# Editing a minibinder against an OLD protein-like TOPRIM domain

The surface our binder covers is mostly helical, with a small greasy patch set among charged side chains. It belongs to an OLD protein-like TOPRIM domain-containing protein from Streptomycetaceae, and the binder is a helical miniprotein of 81 residues.

The target sequence, possibly one domain of the protein: MAETSAFREAVGGRANGGPGERARELAGRLGVRAAVLLEGLSDLAAVETLAARQGRDLAAEGVCVVQMAGAMNVGRYALTLGPPGLGLRLTGLCDIRERPFYERGFGRAGAPADAVFACSADLEDELIRALGTARVEELVHAEGDDRAWQTFLRQPAQLGRPRPQQLRRFLGTKKGRKIRYGHLLVEALGPGQVPAPLTHLFASL

The starting binder: MSPELRRALREFERFLRRNPDAADFLLDLLEESPDSPADVFAYFGERGGDGEVFARIAKALKKNPEDVDALMRFLERMRRR

Predicted complex (target, then binder):
């Protein structure tokens, strides 16, 4: 756990132009063979929660899950982690609109485009649709966010917006909430409710 | 071009230099998307990371819709680099 976090930090530093030796040293020590490239921390929370639910230890399998702090950083991360850099096998999860950009970044790094898995819109949308809005509202209540949720709904911009989109935007209004619900929404999935992009991503590992 | 867009594009140029495929991707997306350029940039402004510059461009385009042509010319210039 501590070394996995150190590896992610070193990778982020290298991808942004910093020294790369620490990332290579940690990759060797941890036995990393593959990387999952994710846009942000909420995606990371969702993927790690799903792995835990399936009884998988991705780190022990040599899989490092990395968030890039933005989808348009994928080219730099792919070069850092993939064949030109650490030599890892690359996979990724993205929004549908971002898929061509991920595929170009993977291609520049010598990684196959079919290792990129896309949500229909984004991951939050996939999870809200899988659970249903009533179930997600139950989670909002259970987490003590109900007052904030009701205040959010009174914003003029929310009038006339479909409930799934209202929920998606509410969960994204604070970074901490977005991350926490990345965990909570996946934790709440029933059998057979795992969205296809996540199922396919995990099958590829 | 409006002063708002001009200021945002100076910052955006640095982003595009760090992400060499981004100008080509954005041009393709804007051509094929049913959404307005302002809405496309607002979308990326909500995604975190370098999102602040995207949000600033979206705001400028909403205020000055004529700036869309200037943005497209800027992206074409950045793509050719």
């Amino acid at each position: 756990m501590a070394e996995t976090s150190a590896f992610r930090e070193a990778v982020g530093g290298r991808a942004n132009g910093g020294p790369g030796e620490r990332a290579r040293e940690l990759a060797g020590r941890l036995g990393v063979r593959a990387a999952v490239l994710l846009e942000g921390l909420s995606d990371l929370a969702a993927v790690e929660t799903l792995a835990a639910r399936q009884g998988r230890d991705l780190a022990a399998e040599g899989v490092c899950v990395v968030q890039m702090a933005g989808a348009m950083n994928v080219g730099r991360y792919a070069l850092t982690l993939g064949p030109p850099g650490l030599g890892l096998r690359l996979t990724g999860l993205c929004d549908i609109r971002e898929r061509p950009f991920y595929e170009r970044g993977f291609g520049r790094a010598g990684a196959p485009a079919d290792a990129v898995f896309a949500c229909s819109a984004d991951l939050e949308d996939e999870l809200i649709r899988a659970l249903g809005t009533a179930r997600v509202e139950e989670l909002v209540h259970a987490e003590g966010d109900d007052r904030a949720w009701q205040t959010f709904l009174r914003q003029p911009a929310q009038l006339g917006r479909p409930r799934p989109q209202q929920l998606r935007r509410f969960l994204g209004t604070k970074k901490g909430r977005k991350i926490r619900y990345g965990h909570l929404l996946v934790e709440a999935l029933g059998p057979g409710q795992v969205p296809a992009p996540l199922t396919h991503l995990f099958a590829s590992l | 071009m409006s002063p708002e867009l001009r200021r945002a594009l100076r910052e955006f140029e640095r982003f595009l230099r760090r992400n060499p495929d981004a100008a080509d991707f954005l041009l393709d997306l804007l051509e094929e998307s049913p959404d307005s350029p302002a809405d496309v940039f607002a979308y990326f402004g909500e995604r975190g990371g370098d999102g602040e510059v995207f949000a600033r461009i979206a705001k400028a385009l909403k205020k000055n819709p004529e700036d869309v042509d200037a943005l497209m010319r800027f992206l074409e210039r950045m793509r050719r680099r």

Every structure and outcome we discuss is computed, and none is measured at the bench.

Let's get our bearings. The greasy patch comprises the target's Met72, Pro100 and Phe101, with Arg76, Arg97, Arg104 and Arg108 around it. Elsewhere on this face, the target's Glu39, Asp95, Glu98 and Asp122 form an acidic cluster near Arg168, Arg169 and Lys178. Each trial edits the best binder so far, which we call the baseline.

## Trial 1

We begin with F15V/N19Y, and the predicted effect is negative. In the baseline, Phe15 of helix 1 rests against the target's Met72, while the loop residue Asn19 hydrogen-bonds to the target's Arg76. The variant cannot be placed reliably. Valine may be too short or tyrosine too bulky, but we cannot separate the two.

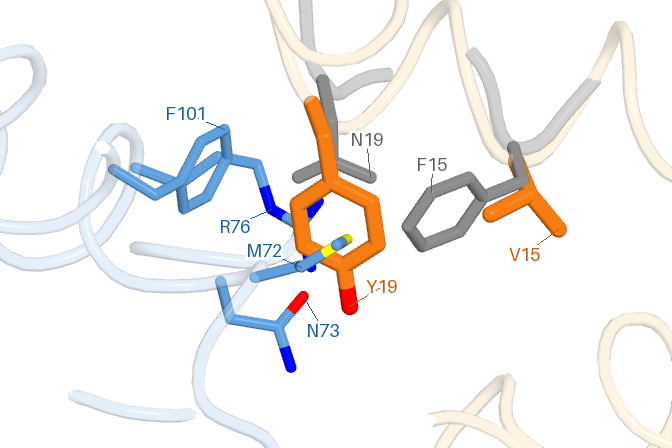
N19Y and F15V, laid onto the baseline pose near the target's Met72, Asn73 and Arg76, with old side chains gray, new ones orange and target residues blue. Only one of the repeated predictions is pictured each time, with dashes for its possible hydrogen bonds; the text follows the consensus of the predictions, so the two can differ.

## Trial 2

D21N/F25V is predicted to be tolerated, with no real gain, so the baseline stays. Both edits lie in helix 2. Asn21 gives up the aspartate's salt bridge to the target's Arg108. Val25 keeps the phenylalanine's contact with the target's Pro100 and Phe101, trading Met72 for Arg104, while the binder's Leu26 and Phe44 pick up Phe101. Apparently neither that salt bridge nor the ring is indispensable.

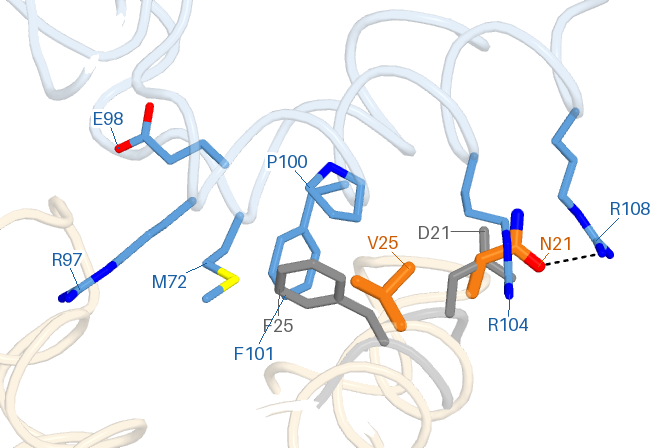
F25V and D21N beside the target's Met72, Pro100, Phe101, Arg104 and Arg108.

## Trial 3

With R47K, the modelled interface holds level, and we keep the baseline. Arg47, in the loop after helix 3, forms salt bridges to the target's Glu39, Asp95, Glu98 and Asp122, but also sits near the like charges of Arg168 and Lys178. Lysine loses Asp122 and avoids those positive neighbours. Perhaps the loss and the relief cancel.

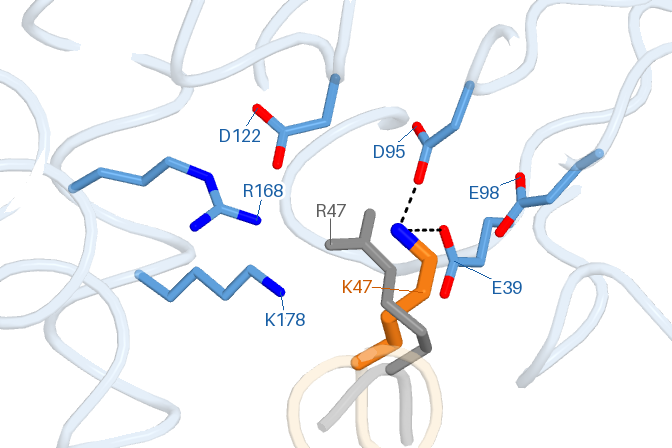
R47K among the target's Glu39, Asp95, Glu98, Asp122, Arg168 and Lys178.

## Trial 4

F12L/E46D/R47S/P65R is expected neither to help nor to hurt, and is set aside. Binder positions 12 and 65 make no lasting target contact before or after. Asp46, in helix 3, loses the glutamate's salt bridge to the target's Arg169, and Ser47 only grazes the target's Glu39, Ala69 and Gly70. The binder's Tyr43 gains some contact with Asp95, but the contacts hardly explain why shedding these salt bridges costs so little.

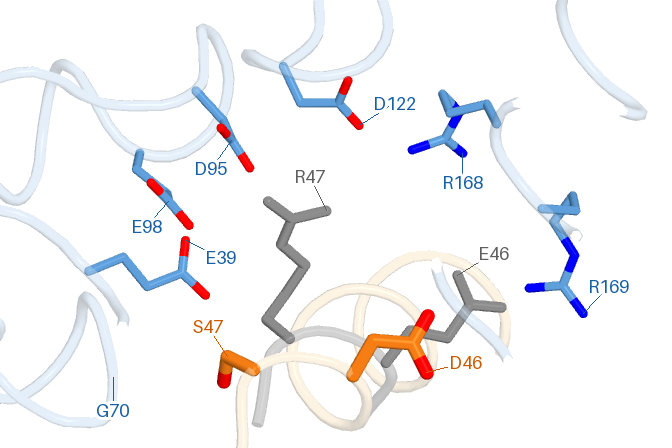
R47S and E46D near the target's Glu39, Asp95, Glu98 and Arg169.

## Trial 5

Next comes N19L/D24Y/Y43R/R47Q, and the modelled interface deteriorates. No dependable pose emerges, so consider what is removed: hydrogen bonds from the binder's Asn19 and Tyr43 to the target's Arg76 and Asp95, the Asp24 salt bridge to the target's Arg104, and the charge at position 47. Arginine at 43 might also repel the target's Arg97. Any of these could contribute.

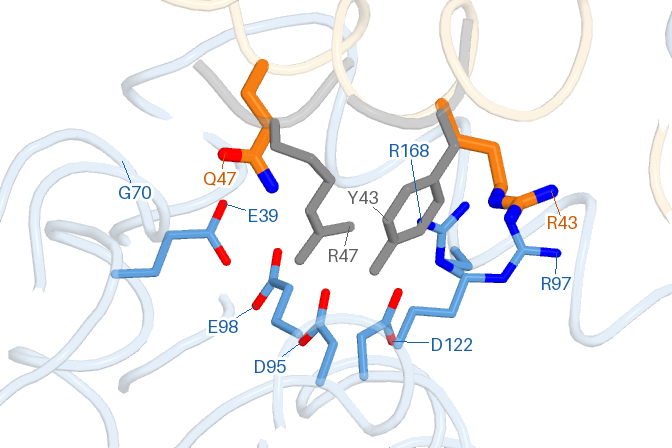
R47Q and Y43R, laid onto the baseline pose near the target's Glu39, Asp95, Arg97 and Glu98.

## Trial 6

D24Q/L26I/F44W/R47S is predicted to be damaging, and its placement is uncertain. Ser47 is accommodated in trial 4, so suspicion leans toward the other edits. Gln24 has no charge to offer the target's Arg104, while isoleucine and tryptophan reshape side chains that lie against the target's Met72. The baseline stands.

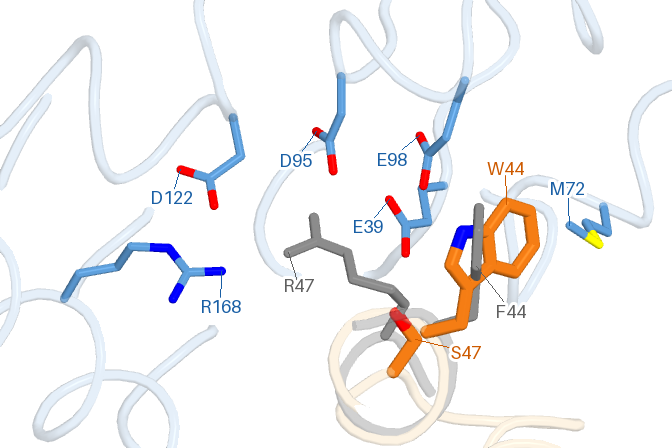
R47S and F44W, laid onto the baseline pose near the target's Glu39, Met72, Asp95 and Glu98.

## Trial 7

R47L, on its own, is expected to hurt. The arginine's salt bridges are no longer possible, and the binder finds no convincing position. Lost charge may not be the whole explanation, given serine in trial 4. More likely, a greasy side chain is a poor neighbour for the target's acidic cluster, whose carboxylates need water or polar partners.

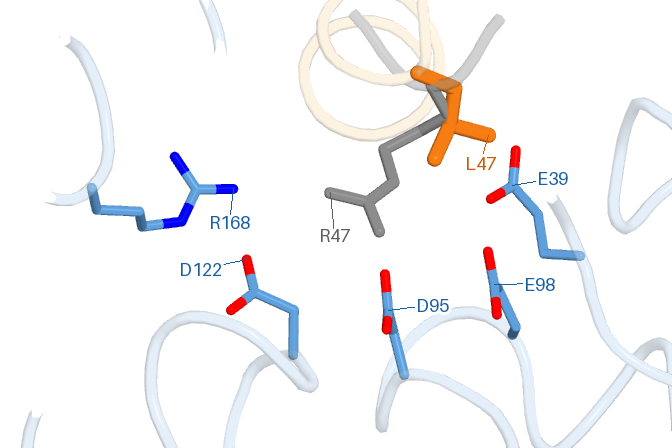
R47L at the target's Glu39, Asp95, Glu98 and Asp122.

## Trial 8

For F25R, the predicted effect is negative. The binder's Phe25 covers the target's Met72, Pro100 and Phe101, and with arginine there the complex has no trustworthy pose. Since valine is accepted in trial 2, charge is a likelier problem than the missing ring: it would land on a hydrophobic patch flanked by the target's own arginines.

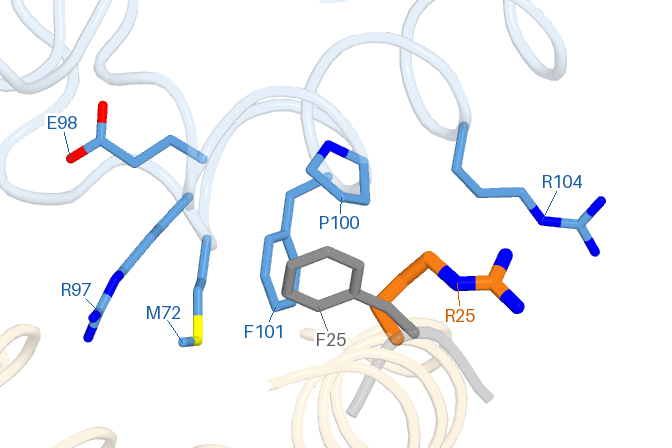
F25R over the target's Met72, Pro100 and Phe101, with Arg97 and Arg104 alongside.

## Trial 9

Under Y43A/E46Q, the modelled interface deteriorates. In helix 3, Tyr43 hydrogen-bonds to the target's Asp95 and leans on Arg97, while Glu46 pairs with the target's Arg169. The variant can do little of this and is not docked with any certainty. Trial 4 manages without the Arg169 bridge, which points tentatively to the tyrosine.

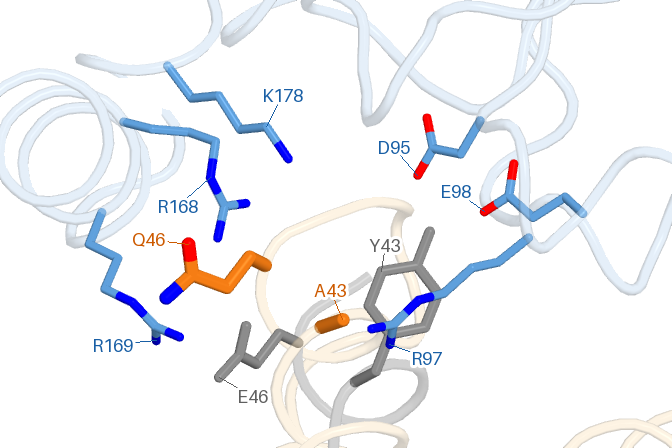
E46Q and Y43A near the target's Asp95, Arg97 and Arg169.

## Trial 10

D50Q/A55Y, both in helix 4, is predicted to be tolerated but brings no advantage. Asp50 only brushes the target's Ala69 and Asn73, whereas glutamine settles against Gly70. Binder position 55 has no persistent target contact either way. The starting design remains our baseline.

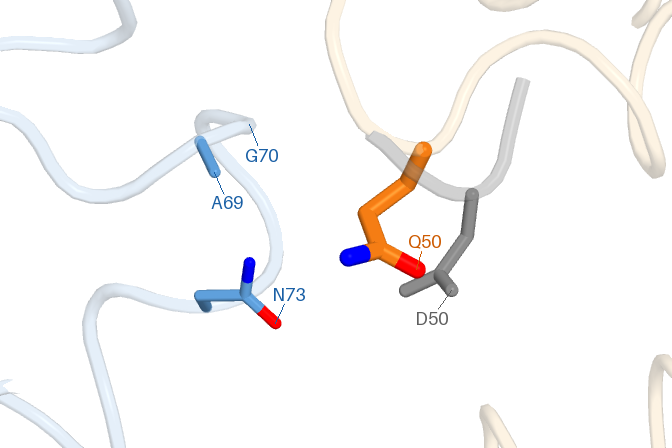
D50Q beside the target's Ala69, Gly70 and Asn73.

## Trial 11

F15I/F54L is expected to hurt. Both binder phenylalanines, from helices 1 and 4, press against the target's Met72, and replacing them leaves the pose unresolved. Aromatic rings suit methionine's flexible, sulfur-bearing side chain, so shrinking both may leave it poorly enclosed. Neither edit is isolated here.

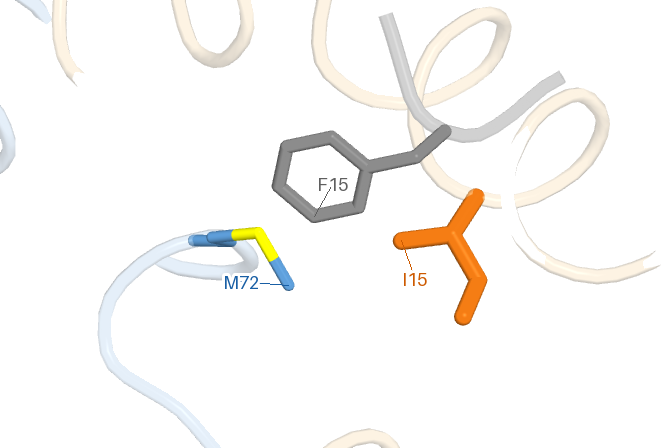
F15I next to the target's Met72.

## Trial 12

With F15L/L29M/D35E/R47K, the modelled interface improves greatly, and this becomes the baseline. Met29, in helix 2, reaches the target's Arg97, which leucine does not steadily contact. Glu35 preserves the loop's salt bridge to that arginine, and Lys47 behaves as in trial 3.

Leu15 only skims the target's Met72, and the binder's Leu26 leaves it, but Asn19 now lies against it. The binder's Phe25 adds contact with the target's Arg97 and Glu98. Fuller coverage around Arg97 is a plausible explanation, though no single edit earns the credit, and R47K alone is neutral.

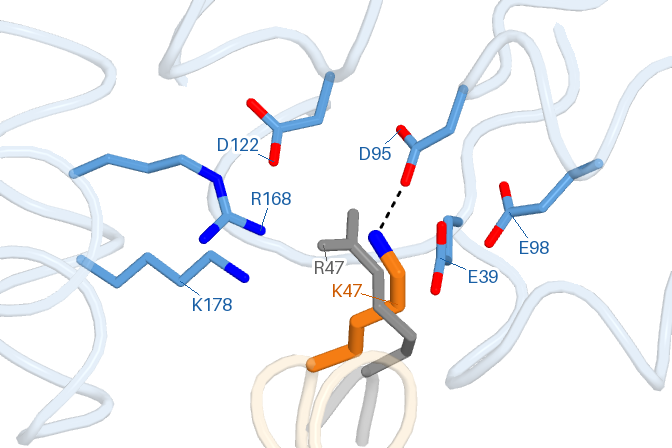
R47K facing the target's Glu39, Asp95 and Glu98, with Asp122, Arg168 and Lys178 nearby.

## Trial 13

F41M/V53M is predicted to be advantageous, and we carry it forward. Neither position, in helices 3 and 4, holds a steady target contact before or after. Yet the binder's Leu26 regains the target's Met72. Repacking within the binder might adjust how its helices meet the target, although the contacts cannot establish that.

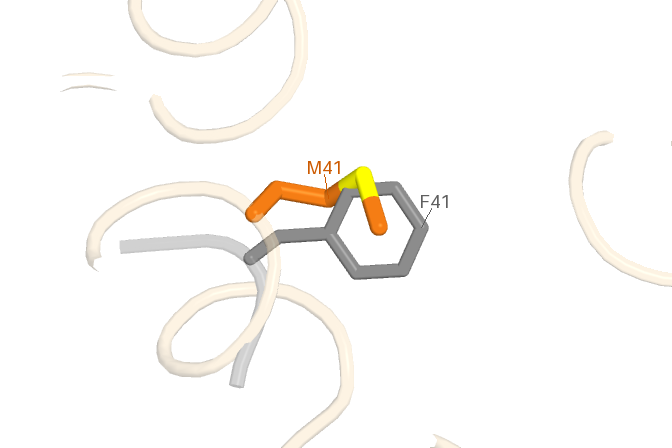
F41M, with no target residue close enough to be drawn.

## Trial 14

For N19D, the predicted effect is strongly negative, so the baseline is unchanged. The binder's Asn19 now nestles against the target's Met72 and Arg76 and hydrogen-bonds to Asn73 and Arg76. With aspartate, no credible pose remains. An acid beside an arginine sounds attractive, but it removes the amide's hydrogen-bond donor and may bury a charge against methionine.

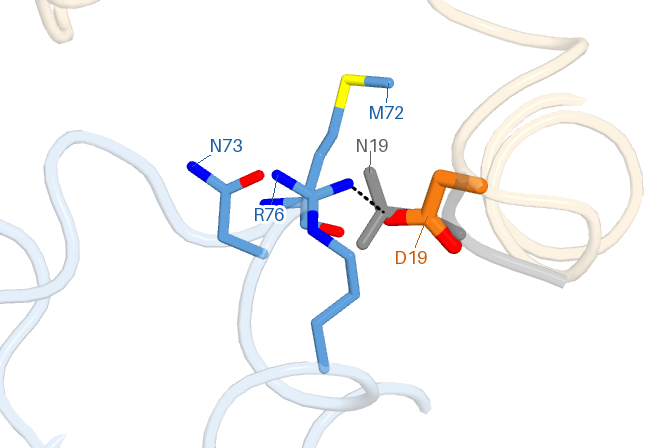
N19D beside the target's Met72, Asn73 and Arg76.

## Trial 15

F25L is expected to help, and it becomes the baseline. Phe25 contacts the target's Met72, Glu98 and Phe101; leucine instead meets Pro100, Phe101 and Arg104. The binder's Ala22 switches from Phe101 to Met72, and Phe44 gains Phe101, although Lys47 now approaches the positive Arg168. As with valine earlier, a smaller hydrophobic side chain seems to let its neighbours share the patch.

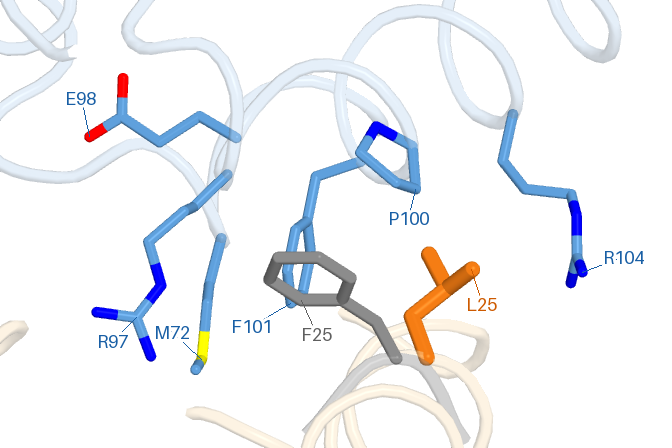
F25L among the target's Met72, Glu98, Pro100, Phe101 and Arg104.

## What this target wants

The best design carries F15L/F25L/L29M/D35E/F41M/R47K/V53M. Its interface is confidently modelled and predicted to be far better than the starting one.

The final binder: MSPELRRALREFERLLRRNPDAADLLLDMLEESPESPADVMAYFGEKGGDGEMFARIAKALKKNPEDVDALMRFLERMRRR

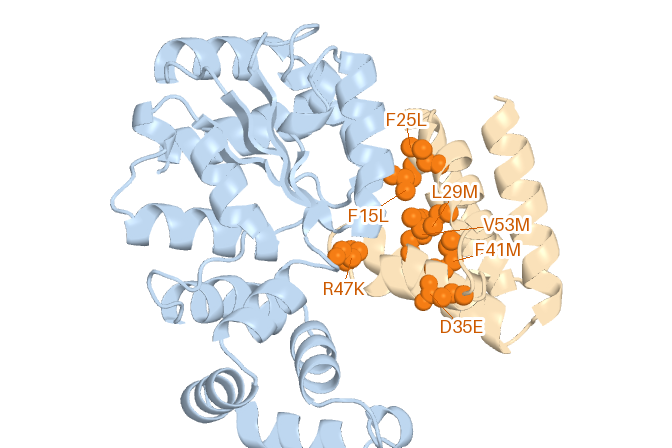
The whole final complex, with the target pale blue, the binder pale orange and side chains that differ from the start as orange spheres.

The predictions favor a hydrophobic centre. The binder's Ala22, Leu26, Phe44 and Phe54 surround the target's Met72, while Leu25, Met29 and Phe44 cover Phe101. At position 25, leucine is preferred to phenylalanine, and arginine is best avoided.

They also favor specific polar partners: a neutral asparagine at binder position 19 for the target's Asn73 and Arg76, and probably tyrosine at 43 for Asp95 and Arg97. The binder's acids at 21, 24, 35 and 46 pair with the target's arginines, though the bridges from 21 and 46 appear dispensable in the starting design. Position 47 takes lysine or arginine, and serine in at least one combination.

Finally, the predictions argue against aspartate at 19, leucine at 47 and, more tentatively, shrinking both phenylalanines at 15 and 54 together. Positions away from the target deserve attention too, since the methionine pair at 41 and 53 improves the modelled interface without steadily touching it.